# Reading a nanobody interface on a TusA family protein

Let's begin with an arginine that reaches out from a helix, offering a partner both a positive charge and a long flank to lie against. It belongs to our target, a TusA family sulfurtransferase from a Gammaproteobacteria bacterium.

Here is the target: MNPDKNTLDTIGLLCPIPLIRAQDFVRELAPGTKFLLLASDPGVYYDIPAWCRMHGHELVSVEETQSECVIQMWIQTANKA

And here is our starting nanobody: EVQLVESGGGLVQPGGSLRLSCAASGRIDEIIDGGWYRQAPGKGRELVAGIGAGGSPIGYADSVKGRFTISRDNAKNTLYLQMNSLRPEDTAVYYCAFLLLFRDSGTRRLYEYWGQGTLVTVSS

Structure prediction before any mutation:
């Protein structure tokens, strides 16, 4: 198992592309799996929480660096199919 | 400090209707997301309905589709749940939740706030 497989890098991509990539990414993850979304477009603050709620994913934590270059969102996929 | 107050719960017969309200007060910078959840005795909390910042996207649990309608009034920082065609299995404590975004010294923080709950009883 490759630990880096649970990291989705969308730095430099503009909304809605990070959301689209996250949707595709979770299709390959088992239920209840944590993954890290890396982003630089602040639109993810609006796109990702709504998506998580609608699909039963949990937005576990959000970190933003002082430079505002990197947003880190830890997401746990839904426990149900 | 942000406070959420639910209202509108009560006892209703099967087939009846109730309208729940959730008013947010305090320092409200930006509401990203709102939702209604419910918890029946001995069971886990489940999402009932959710609504995004601009009034979309809207989503419902399969068990309530076609019967419940979520809406929000951004001017009043208030979330609503219209519940029609109520069934005994809808009996639960209903909670509202808001996800708020605050900007603090060049960084953003998300906070989730919950109400204390309002009881809905549908007696058969």
């Amino acid at each position: 198992m490759n630990p880096d497989k649970n990291t989705l890098d969308t730095i430099g991509l503009l909304c809605p592309i990070p959301l689209i990539r996250a949707q595709d990414f979770v299709r390959e993850l088992a239920p209840g799996t944590k993954f890290l979304l890396l982003a630089s477009d602040p639109g993810v603050y609006y796109d990702i929480p709504a998506w998580c709620r609608m699909h039963g994913h949990e937005l576990v934590s959000v970190e933003e660096t002082q430079s505002e270059c990197v947003i880190q969102m830890w997401i746990q996929t839904a426990n149900k199919a | 400090e942000v406070q959420l107050v639910e209202s509108g719960g009560g006892l209703v017969q099967p087939g009846g209707s109730l309208r729940l309200s959730c008013a947010a007060s305090g320092r409200i910078d930006e509401i990203i997301d709102g939702g209604w959840y419910r918890q029946a005795p001995g069971k886990g909390r489940e999402l009932v309905a959710g609504i995004g910042a601009g009034g979309s996207p809207i989503g419902y649990a399969d068990s309530v589709k076609g019967r419940f309608t979520i809406s929000r009034d951004n001017a009043k920082n208030t979330l609503y749940l219209q519940m029609n065609s109520l069934r005994p299995e809808d009996t639960a404590v209903y909670y509202c939740a808001f996800l708020l975004l605050f900007r603090d010294s060049g960084t953003r923080r998300l906070y989730e706030y919950w109400g204390q709950g309002t009881l809905v009883t549908v007696s058969s």

Numbering runs sequentially along each chain, with no antibody scheme. Every structure and binding effect we discuss is a computed estimate that experiments would have to confirm.

That arginine is target R53, and it meets binder D33 and L47. Target Y45, Y46, P49, A50 and M54 fill out the helical surface, while the binder's CDR3 lies along a target strand carrying V62 and E64. Each step edits the best binder so far, which I call the parent sequence.

## Step 1: I32T/I51L

We start with I32T in CDR1 and I51L in CDR2, together predicted to be deleterious. Binder I32 rests against target Y46 and P49, while I51 only grazes target R53. The variant cannot be placed reliably. Threonine may give up useful nonpolar surface, but we cannot separate the two edits.

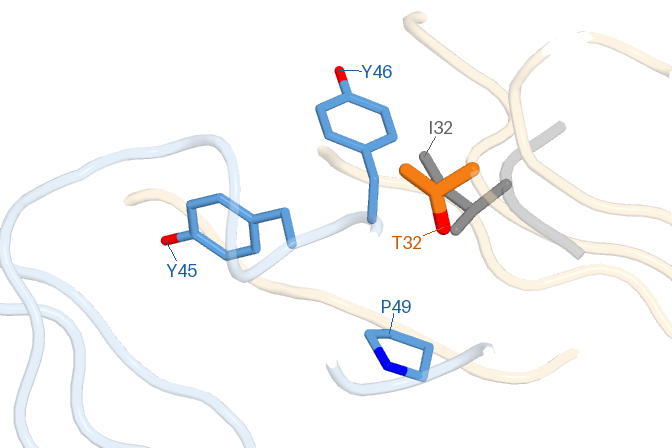
Binder I32T near target Y45, Y46 and P49, with the old side chain gray, the new one orange and target residues blue. Dashes in these pictures mark polar contacts in a single prediction; the text follows the consensus of the predictions, so the two can differ.

## Step 2: L101R

L101R, in CDR3, is inferior by the score. The leucine lies against target Y45, and with arginine no dependable binding geometry emerges. That aromatic ring probably prefers a nonpolar neighbor of leucine's shape.

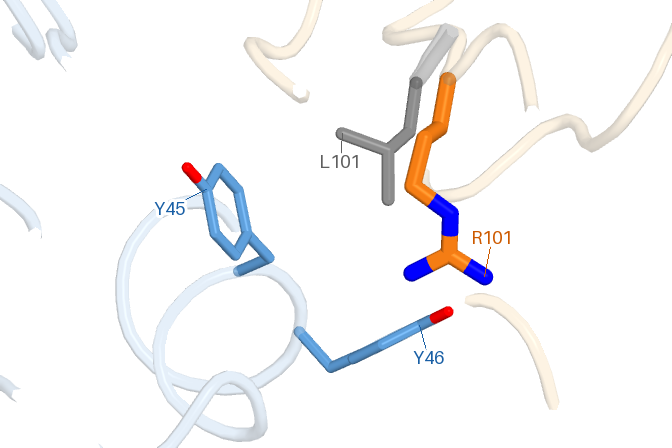
L101R laid onto the parent sequence's pose, beside target Y45 and Y46.

## Step 3: T107H

Further along CDR3, T107H is predicted to be neutral. Threonine leans on target E64, whereas histidine touches and hydrogen-bonds to target Q66. It looks like an even trade, and we keep threonine.

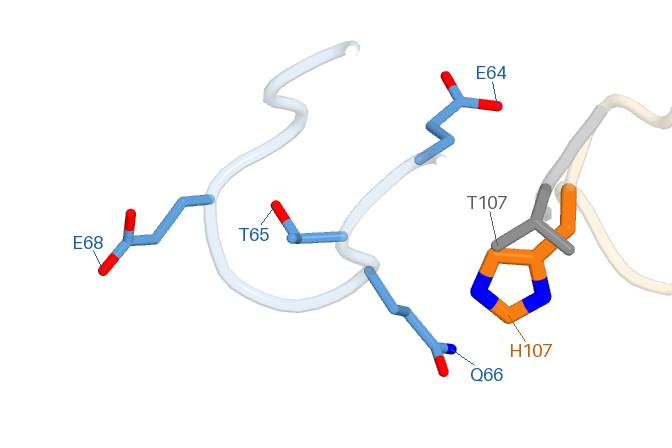
T107H with target E64, T65, Q66 and E68.

## Step 4: L99I/L101I

The CDR3 pair L99I/L101I is predicted to be deleterious. These leucines cover target P49 and Y45 respectively, and the variant's placement is uncertain. Isoleucine is similarly hydrophobic but branches nearer the backbone, so shape seems to matter at one position or both.

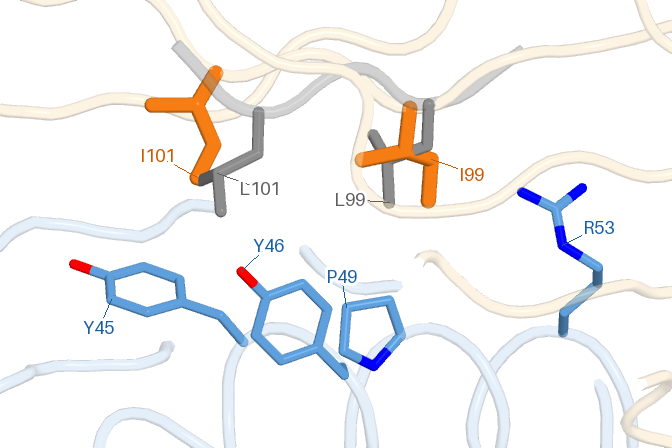
L99I/L101I with target Y45, Y46, P49 and R53.

## Step 5: G50R

In CDR2, G50R gives a design that is inferior by the score. Glycine just brushes target R53, and the variant finds no convincing fit. I suspect crowding, or repulsion between the two arginines.

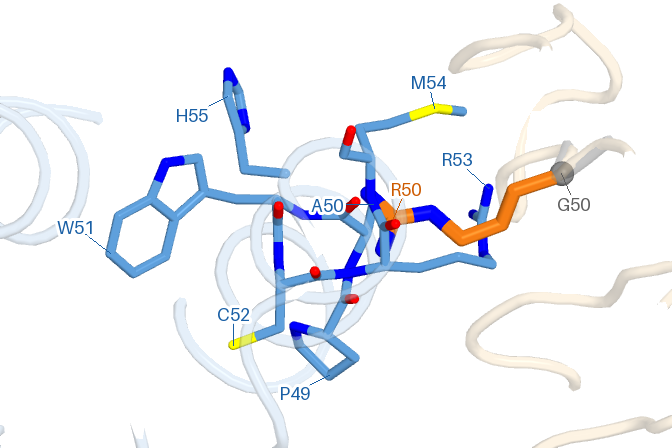
G50R overlaid on the parent sequence's pose, near target P49, A50, R53 and M54.

## Step 6: G34Y

Now G34Y, in CDR1: it is far superior by the score and joins the parent sequence. Tyrosine, like glycine, only skims target R53, so look at the neighbors. Binder Y37 gains a hydrogen bond to target R53, binder L47 reaches target M54, and binder I58 replaces P57 against target A50. Meanwhile, binder T107 leaves target E64. The ring may work indirectly, filling space and resettling this face of the nanobody.

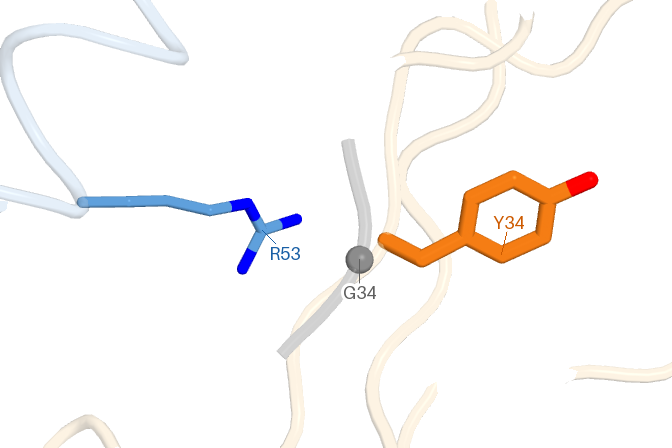
G34Y beside target R53.

## Step 7: D104S

D104S, in CDR3, is predicted to be deleterious. Neither side chain keeps a contact with the target, yet a backbone hydrogen bond between binder L110 and target V62 disappears. Perhaps aspartate helps hold the loop in shape.

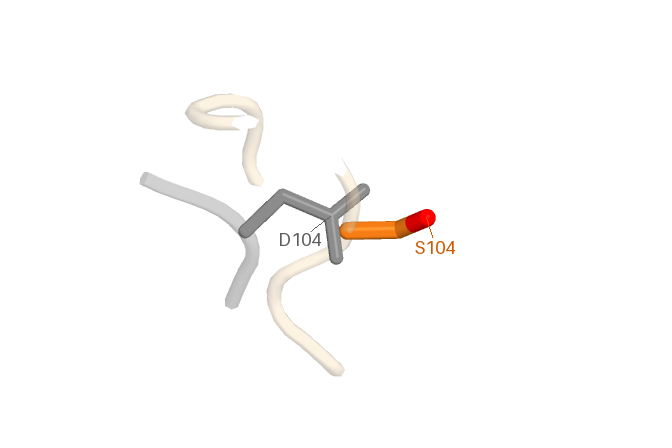
D104S, with no target residue close enough to draw.

## Step 8: Y111P

With Y111P, also in CDR3, the design is far inferior by the score. Tyrosine has no persistent target partner, but the proline variant lacks a trustworthy pose. Proline restricts the backbone and removes its amide hydrogen, which could distort the strand beside binder L110.

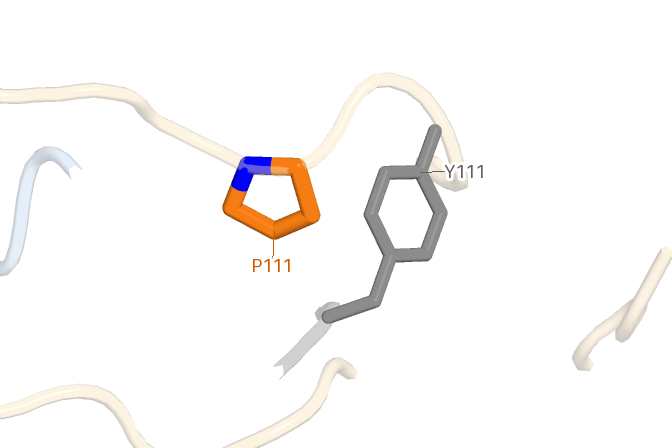
Y111P laid onto the parent sequence's pose, with no target residue in drawing range.

## Step 9: R108I

The CDR3 edit R108I is predicted to be beneficial, and we carry it forward. Arginine forms a salt bridge with target E64. Isoleucine gives that up, keeps the backbone hydrogen bond to E64 and the packing on target E64 and Q66, and adds contact with target Y45. Nonpolar packing, perhaps with isoleucine's liking for strands, apparently outweighs the charge pair.

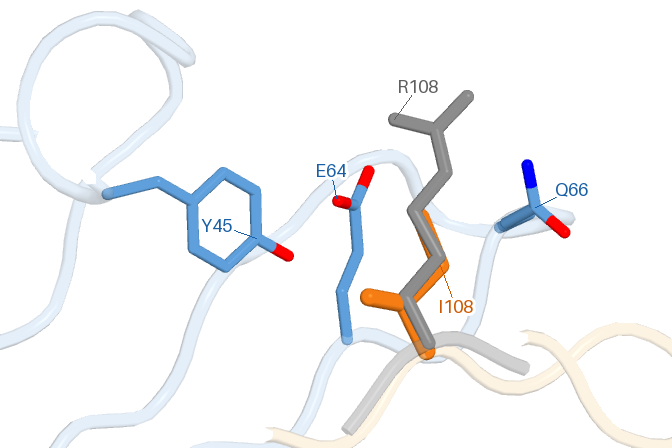
R108I with target Y45, E64 and Q66.

## Step 10: E30Y

Back in CDR1, E30Y is predicted to be strongly deleterious. Glutamate hydrogen-bonds to target Y46. Tyrosine does too, and also lies against that residue, so the contacts do not explain the loss.

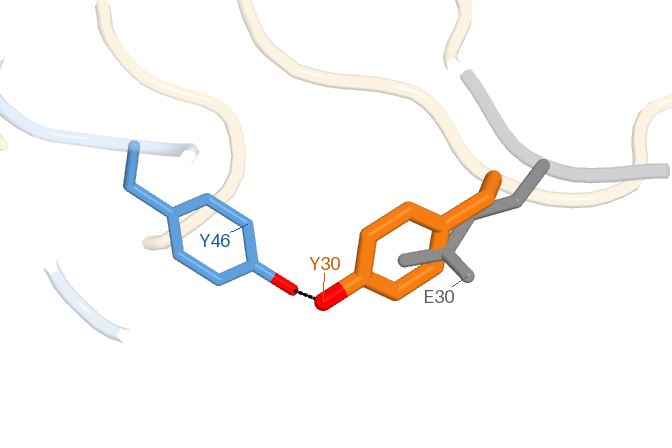
E30Y beside target Y46.

## Step 11: L99E

L99E, in CDR3, comes out far inferior by the score. Leucine sits on target P49, and the glutamate variant has no reliable docking arrangement. Proline's hydrocarbon ring offers a carboxylate nothing to pair with, so burying a charge here is probably costly.

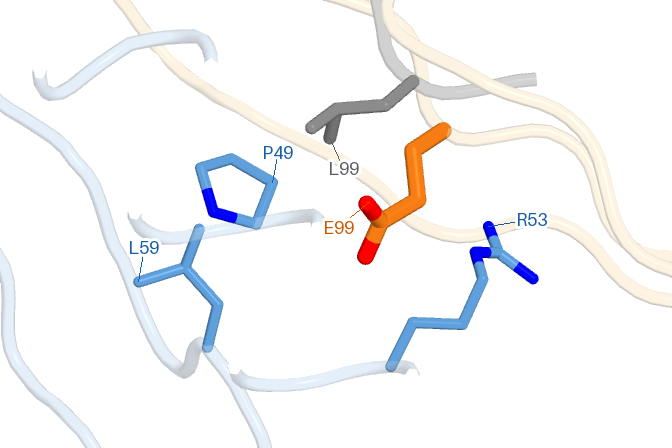
L99E with target P49, R53 and L59.

## Step 12: L101N

Nearby, L101N is predicted to be highly deleterious. We start with leucine against target Y45 and end with an uncertain complex. Asparagine is uncharged, so alongside the arginine result, this suggests that losing leucine's nonpolar fit is the shared problem.

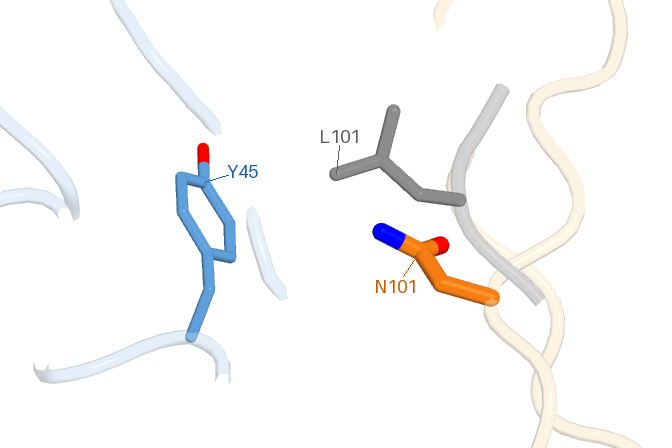
L101N beside target Y45.

## Step 13: I58A

By the score, I58A in CDR2 is inferior by a wide margin. Isoleucine spans target A50 and M54, and with alanine the binder's position becomes unclear. A lone methyl group is presumably too short to cover that patch.

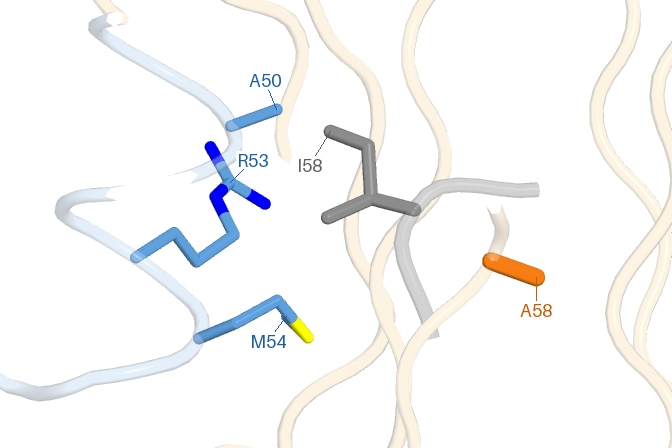
I58A with target A50, R53 and M54.

## Step 14: G52R/R103T

G52R in CDR2 and R103T in CDR3 are together superior by the score, and both enter the parent sequence. Binder position 52 goes from no lasting contact to a light touch on target A50, while position 103 grazes target Q66 before and after. These contacts explain little, and neither edit can take the credit alone.

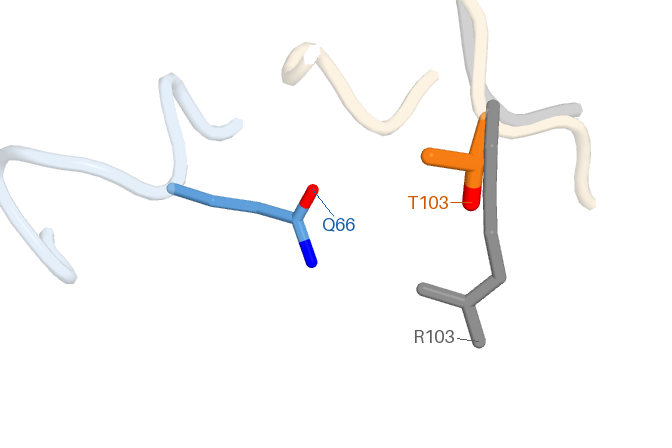
R103T beside target Q66.

## Step 15: G35I

G35I, in CDR1, is predicted to be severely deleterious. Glycine makes only glancing contact with target R53, and the variant settles into no credible pose. There may be no room here for a branched side chain.

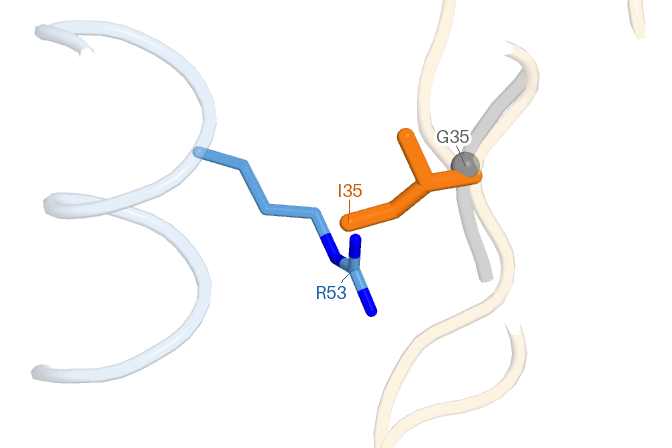
G35I overlaid on the parent sequence's pose, near target R53.

## Step 16: L99F

In CDR3, L99F is far inferior by the score. Leucine's contact with target P49 gives way to a complex that cannot be modelled confidently. Phenylalanine is hydrophobic but fares badly, as glutamate does, so this position appears to select for size and shape as well.

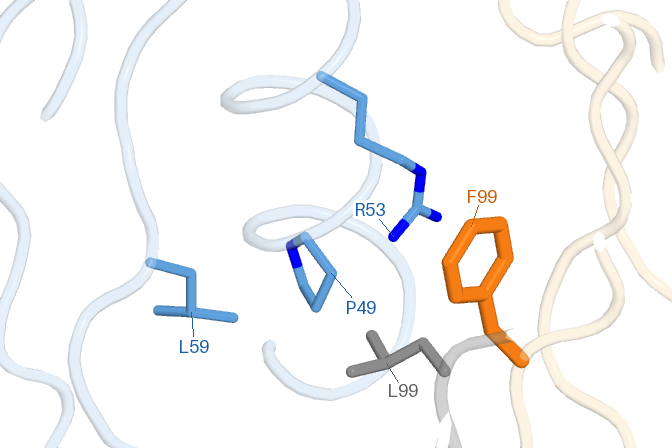
L99F with target P49, R53 and L59.

## What this target asks for

Our best design carries G34Y/G52R/R103T/R108I. It is far superior to the start by the score, and its interface is predicted with confidence.

Here is its sequence: EVQLVESGGGLVQPGGSLRLSCAASGRIDEIIDYGWYRQAPGKGRELVAGIRAGGSPIGYADSVKGRFTISRDNAKNTLYLQMNSLRPEDTAVYYCAFLLLFTDSGTIRLYEYWGQGTLVTVSS

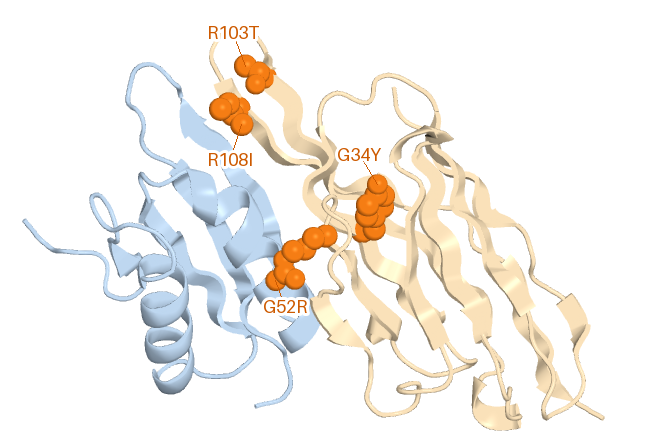
The final complex, with the target pale blue, the binder pale orange and side chains changed from the start shown as orange spheres.

So we return to target R53. The predictions favor a binder that surrounds it, with salt bridges from D33 and E112, a hydrogen bond from framework Y37, packing from L47 and a tyrosine nearby at 34. On the helical surface they favor fitted aliphatic side chains: binder I32 on target Y46, I58 on target A50 and M54, L99 on target P49, and L101 on target Y45. Glutamate is preferred to tyrosine at binder position 30, facing target Y46.

Along the target's strand and adjoining loop, the favored design pairs backbones, joining binder G106, I108 and L110 to target Q66, E64 and V62 respectively. The nonpolar I108 and L110 also reach target Y45, and binder R109 forms a salt bridge with target E63.

What should you avoid in the binder? The predictions argue against replacing the leucines at 99 and 101, trimming I58, or adding bulk at G35 or G50. They also favor keeping D104 and keeping proline out of position 111, although neither position holds on to the target directly.